User: The target is (S)-ureidoglycine aminohydrolase cupin domain-containing protein.

Target sequence: MTTPNFLSVDTDSVEPEAGAPAPDRLISGDPKFRTWNVEERDGGLYAGIWESTPGKWRIVYDEWEFCHILSGVSVISEDGGEARTVRAGDSFVLRPGFKGSWEVLETTRKEYVIKL

Starting minibinder: NNLSFEEQVEAAKLIVKLAQNGTPSKILVHELERFFGNEEIKEPLKELYKELRKAKDAYEKAELVKQFVKKHISEELYEELIKV

Modelled complex:
């Protein structure tokens, strides 16, 4: 329930936006995104929910993003580094400069906070 | 805001990179308004948002942002965006 000073982050409050990775970033599959961006604050602060069907694509971060996985299974790999499997209940941060890939093995939904 | 040209280039490049990374259209438009907003682009930004929501992938979104910069902000800034 949302008030002037309390904002619920859920999929019921806004219409989702469809998306997909750029063709030159796509590695495998045909992932389709849905994003519910619920909070937009001055100073580049955003919060919402994102979902993708299975697939793998390159990611290059210029933002700071906190992620909390609500459901599904994904593998996040950093160039020159480790692959990390994330599942419901896992939380992590991707920082500016992260380069690698995101692979969705089972449709994944996450909550996020982005700071630009 | 009274951004220097170099600050405008940095902001525009960041927004294009966000689009390329699949950033939601609301964030892209909000960032464009934050750095470049004025009375003349209010309606163009609303039209851009509608176009961005129709884009099928992040490549199309990035191209729409670049063309918006060219048409509604400056051709000089656009030329900096398309340099590799």

All structures and outcomes here are computed predictions, not measurements.

The first trial is I27S+H30N+D57M. In the binder's helix 2, I27 rests against target N37 and Y46, and H30 hydrogen-bonds to Y46; loop residue D57 touches target A20 and P23. True or false: this variant and the starting design bind about equally?

Advisor: False; predicted binding is far worse. No reliable bound arrangement emerges, so the new contacts are unknown. Smaller polar residues may cover target Y46 poorly, but no single mutation can be blamed. The starting design remains the template, the best so far, on which each trial builds.

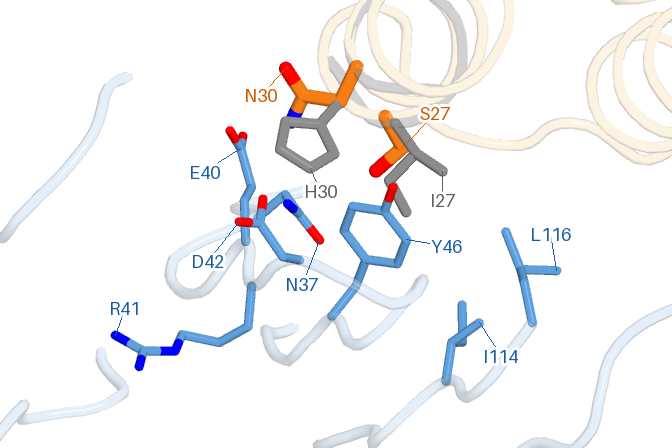
I27S and H30N overlaid on the template's pose, with old side chains gray, new ones orange, and target residues including N37, E40 and Y46 blue. Here and below, any dashes link polar atoms that lie close in one sampled model; the text follows the consensus of the predictions, so the two can differ.

User: Binder N21, in helix 1, hydrogen-bonds to the backbone of target V60. What would you anticipate from N21H?

Advisor: A large predicted decline. Histidine keeps that bond and lies against target V60 and D62, so the contacts don't explain the loss. Its ring may simply fit less well than a compact amide.

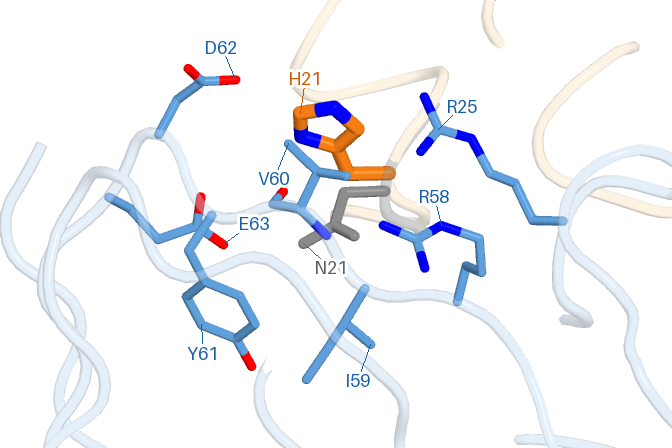
N21H amid target R25, V60, Y61, D62 and E63.

User: Binder S25, in helix 2, hydrogen-bonds to target E17 through both backbone and side chain. Before I order S25A, does it hurt binding?

Advisor: No, it is predicted to help, and S25A enters the template. Alanine keeps the backbone bond, and the backbone of binder K26 now bonds to target E17 too, while binder K61 loses its salt bridge there. Removing the hydroxyl may let the glutamate settle against the start of the helix.

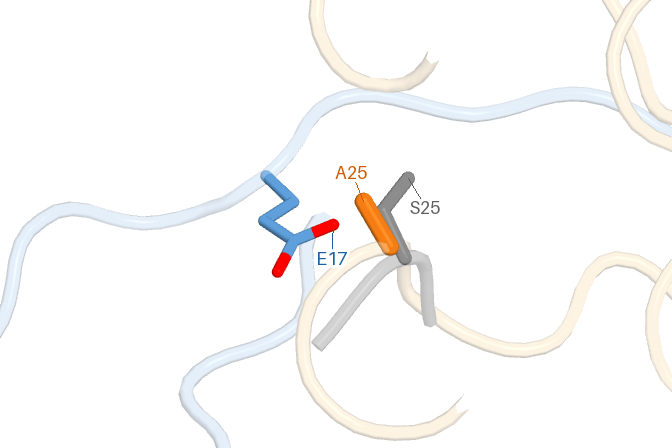
S25A beside target E17.

User: Binder L14, in helix 1, only grazes target D62. Does L14R give better affinity than the template has?

Advisor: No, predicted affinity is about equal, so leucine stays. Arginine forms a salt bridge with target D62 and hydrogen-bonds to its backbone, but the cost of desolvating and ordering a long side chain may cancel the gain.

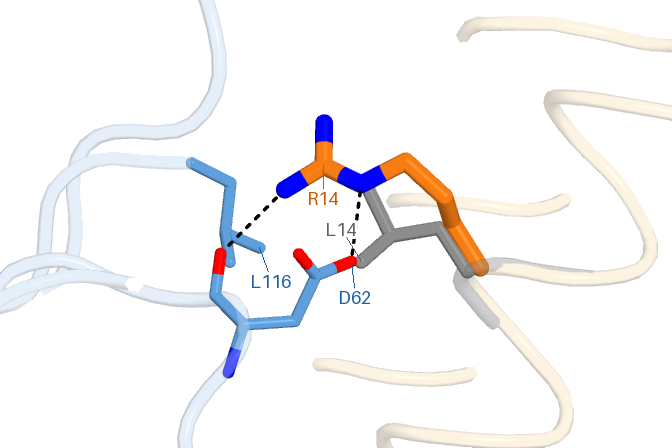
L14R with target D62 and L116.

User: Binder K17, a turn along helix 1, leans on target D62. Can K17V be regarded as beneficial?

Advisor: No, it is strongly detrimental in the prediction. Valine makes only glancing contact with target V60 and D62. It probably lacks both the reach and the positive charge that suit this acidic spot.

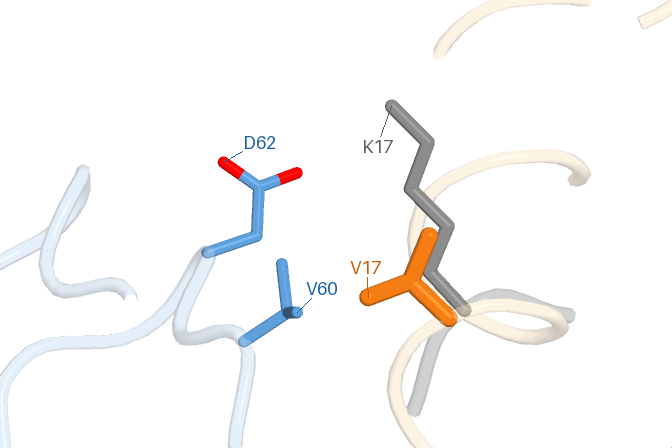
K17V with target V60 and D62.

User: Binder Y49, in helix 3, just brushes target E17. Claim: the Y49L variant and the template bind about equally. True or false?

Advisor: False; the variant is predicted to bind worse. Leucine has no lasting target contact, and binder R53 trades its hydrogen bond to the target P16 backbone for a salt bridge with target E17. The tyrosine may act indirectly, by positioning R53.

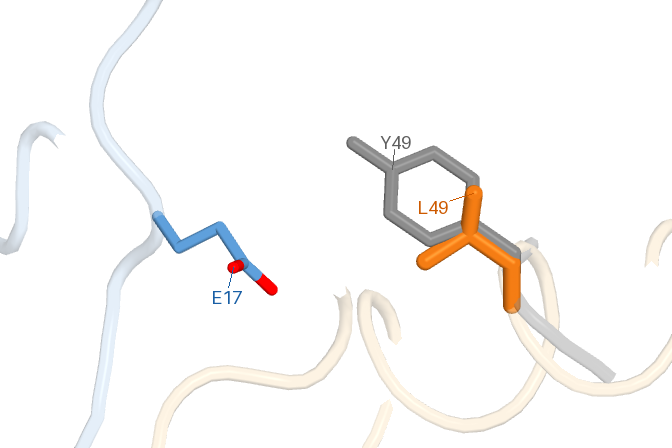
Y49L with target E17.

User: Binder L14 grazes target D62, I27 sits against target N37 and Y46, and D57 meets target A20 and P23. What would you expect from L14E+I27N+D57N?

Advisor: A steep predicted decline, with no dependable placement of the binder. Glutamate could repel target D62, and asparagine could weaken the nonpolar packing on target Y46, but the mutations' effects can't be separated.

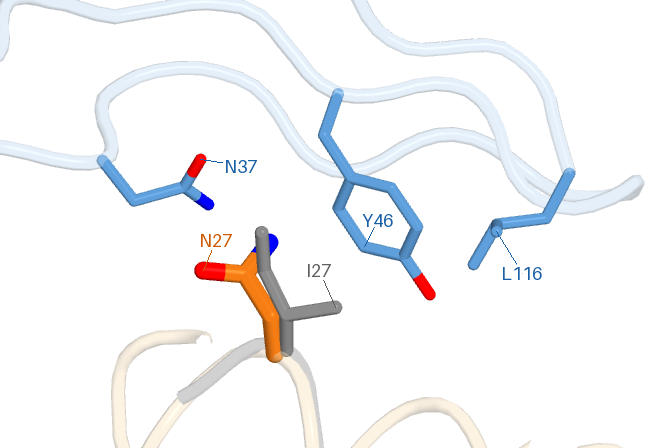
I27N overlaid on the template's pose, with target N37, Y46 and L116.

User: Next is I27M+R53H+A58V. Binder I27 contacts target N37 and Y46; R53, in helix 3, bonds to the target P16 backbone and touches E17; A58, in helix 4, bonds backbone to backbone with target A20 and touches A22. Before this goes on my order sheet, does it hurt?

Advisor: Yes, predicted binding suffers badly, and the complex is too uncertain to assign contacts. Valine might crowd the close backbone pairing, or histidine fall short of target P16, though the methionine could matter just as much.

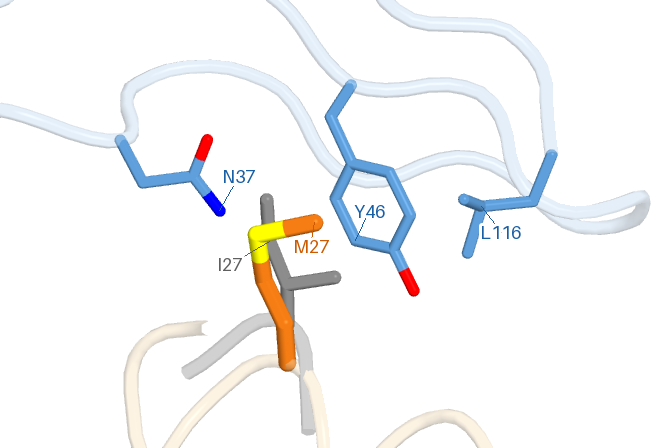
I27M with target N37, Y46 and L116.

User: Take binder R53 alone, with its bond to the target P16 backbone and its contact with E17. Does R53E improve on the template's affinity?

Advisor: No, computed affinity is poorer. The hydrogen bond disappears and a negative charge now sits near target E17. That loss and the likely repulsion seem to outweigh a new contact between binder A58 and target P21.

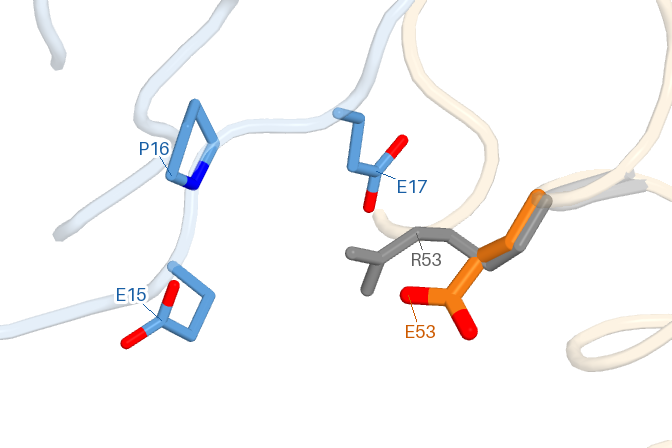
R53E with target E15, P16 and E17.

User: Binder L18, in helix 1, lies against target E63 and L116; H30 touches target E40 and bonds to Y46; R53 engages target P16 and E17. Can L18F+H30N+R53Y count as beneficial?

Advisor: No, it is predicted to be detrimental. Binder F18 adds contact with target D62, N30 hydrogen-bonds to target E40 but leaves Y46, and Y53 touches target E17 without bonding to P16. The lost contacts plausibly matter, though each mutation's share is unknown.

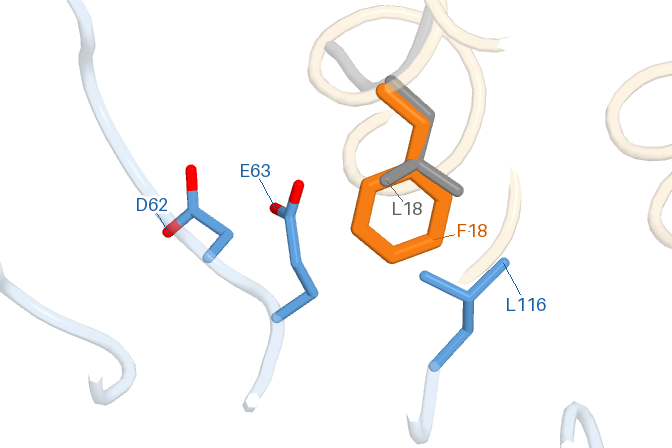
L18F with target D62, E63 and L116.

User: In the template, binder N21 hydrogen-bonds to target R25 and the V60 backbone, while A25 bonds through its backbone to target E17, which binder Y49 skims. True or false: N21H+A25K+Y49H binds about as well as the template?

Advisor: False; modelled binding is far worse, and no trustworthy pose is found. N21H was very damaging alone on the earlier template, making it a suspect, but the other mutations may contribute.

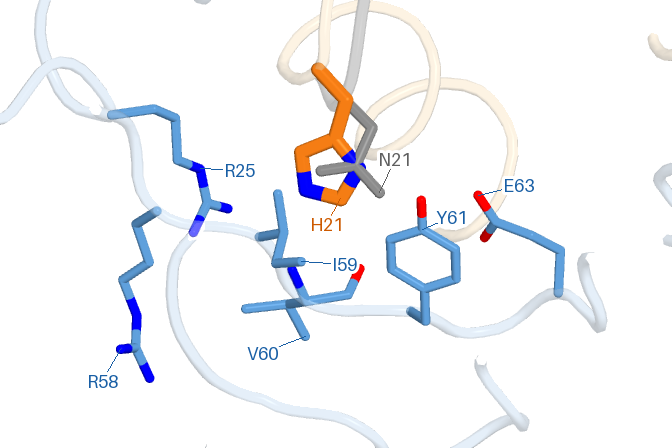
N21H with target R25, V60, Y61 and E63.

User: Binder K17 touches target D62, N21 bonds to target R25 and V60, and R53 engages target P16 and E17. What do you anticipate for K17E+N21M+R53K?

Advisor: A large predicted drop. The binder's new E17 forms a salt bridge with target R25, M21 rests on target I59 and V60 without hydrogen bonds, and K53 retains only contact with target E17. Elsewhere, binder Q20 gains bonds to target A22 and R25, and binder P24 meets target E17, but binder D57 and A58 let go of target A20. The interface appears to shift, with new contacts failing to replace the old.

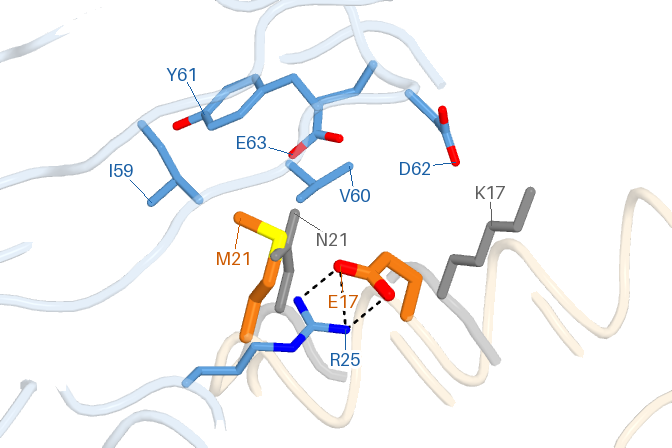
N21M and K17E with target R25, I59, V60 and D62.

User: Binder K17 still leans on target D62. Before I order K17R, will binding suffer?

Advisor: No, it is expected to improve, and K17R joins S25A in the template. Arginine keeps the contact and adds a salt bridge with target D62. Its longer reach and broad charged group probably meet the carboxylate better, consistent with valine's poor showing here.

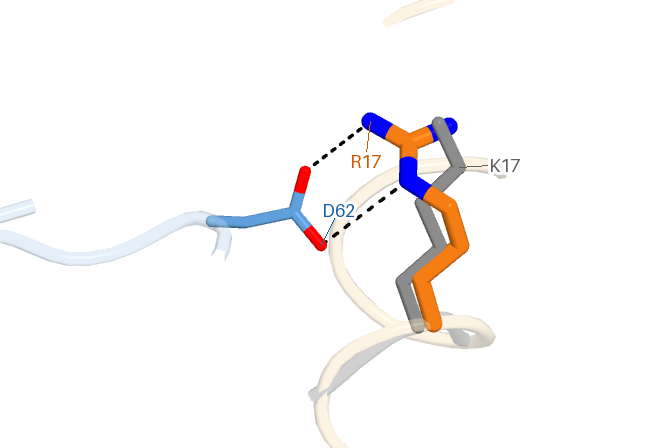
K17R beside target D62.

User: Binder T23, in a loop, has no consistent target contact. In helix 2, K26 has a backbone bond to target E17 and a salt bridge with E40, and H30 touches target E40 and bonds to Y46. Does T23N+K26R+H30R give better affinity than the template?

Advisor: Yes, predicted affinity is better, and all three are carried forward. Binder N23 hydrogen-bonds to target E63, R26 preserves the lysine's contacts, and R30 forms salt bridges with target E40 and D42 while still lying on Y46. Binder L18, Q20 and N21 also gain contacts with target E63, R25 and Y61, respectively. Better pairing with the acidic surface is a likely reason, but no mutation earns the credit alone.

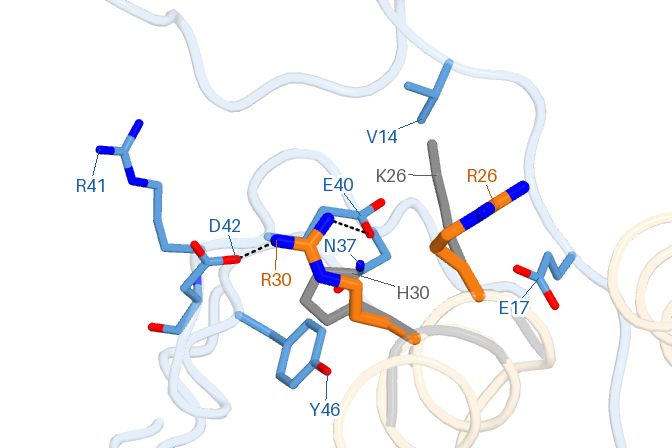
H30R and K26R with target E17, E40, D42 and Y46.

User: Binder A25 holds target E17 only through its backbone. Can A25R be considered beneficial?

Advisor: No, it is predicted to be highly detrimental. The new arginine keeps the backbone bond, and both it and binder K61 form salt bridges with target E17. However, binder R26 loses its backbone bond to that glutamate, R53 its bond to target P16, and N21 its contact with target Y61. A bulky side chain probably disturbs the close fit despite its attractive charge.

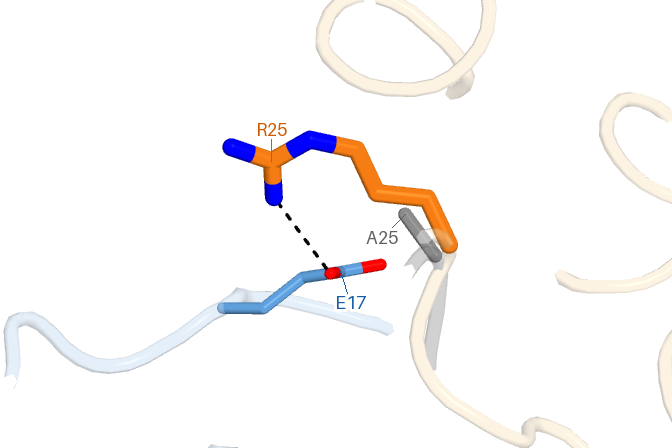
A25R beside target E17.

User: Binder Y59, in helix 4, rests on target A22. Claim: Y59R and the template bind about equally. True or false?

Advisor: True, about equally in the prediction, so tyrosine stays. Arginine touches target A22 and P23, which offer no charge to pair with, so it probably just replaces one packing surface with another.

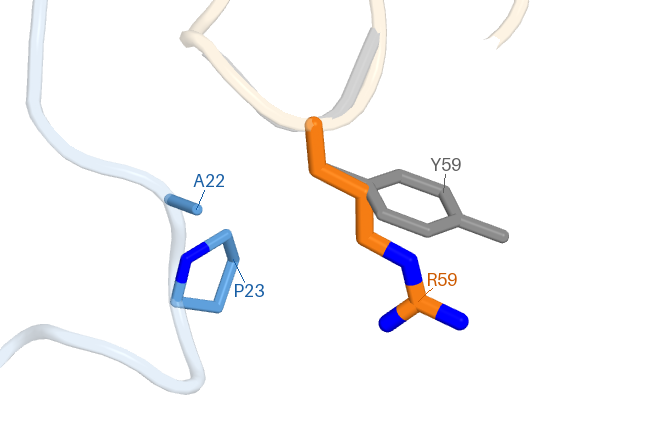
Y59R with target A22 and P23.

User: Binder E31, in helix 2, hydrogen-bonds to target Y46 and lies against it and L116. What outcome would you anticipate for E31M?

Advisor: Essentially no predicted change, and the template stands. Methionine keeps only the contact with target L116. Binder R34 gains a bond to that residue's backbone and N21 gains packing with target V60, while N21 loses its bond to target R25 and binder I27 leaves target N37. The gains and losses may balance.

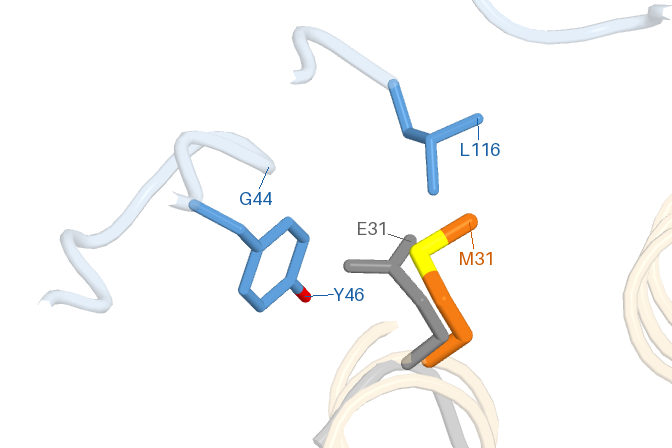
E31M with target G44, Y46 and L116.

User: Which design is best overall, and what does this target want from a binder?

Advisor: The best carries K17R+T23N+S25A+K26R+H30R. It is predicted to bind far better than the start, with a confidently modelled interface.

Final sequence: NNLSFEEQVEAAKLIVRLAQNGNPARILVRELERFFGNEEIKEPLKELYKELRKAKDAYEKAELVKQFVKKHISEELYEELIKV

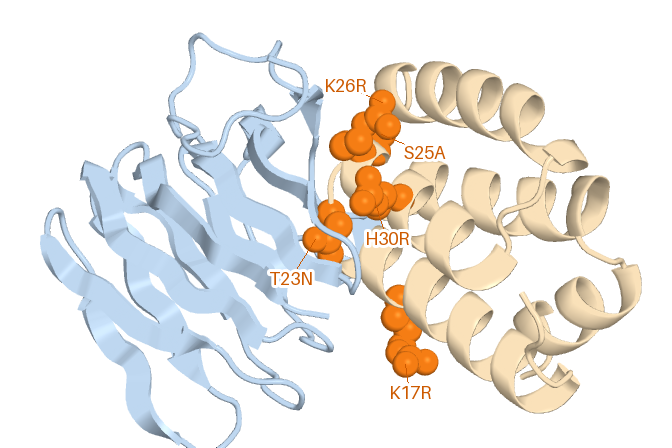
The whole final complex, with the target pale blue, the binder pale orange, and side chains that differ from the start as orange spheres.

The predictions favor long, positive side chains facing the target's acidic patches: arginine at binder position 17 for target D62, and at 26 and 30 for target E40 and D42. The latter pair is supported only together with binder N23, which bonds to target E63.

They also favor preserving hydrogen bonds that involve backbone. Alanine at binder position 25 appears to let the start of helix 2 hold target E17. Binder N21 bonds to target V60, binder A58 to target A20, and binder R53, perhaps steadied by Y49, to target P16. Nonpolar binder L18 and I27 cover target L116 and Y46, respectively, although they are only ever changed in combinations.

The predictions disfavor valine at binder position 17, histidine at 21, a bulky residue such as arginine at 25, leucine at 49 and a negative charge at 53. Positions 14, 31 and 59 tolerate the single mutations tried, without gain. An added salt bridge is no guarantee of better predicted binding, especially when it comes at the cost of backbone hydrogen bonds.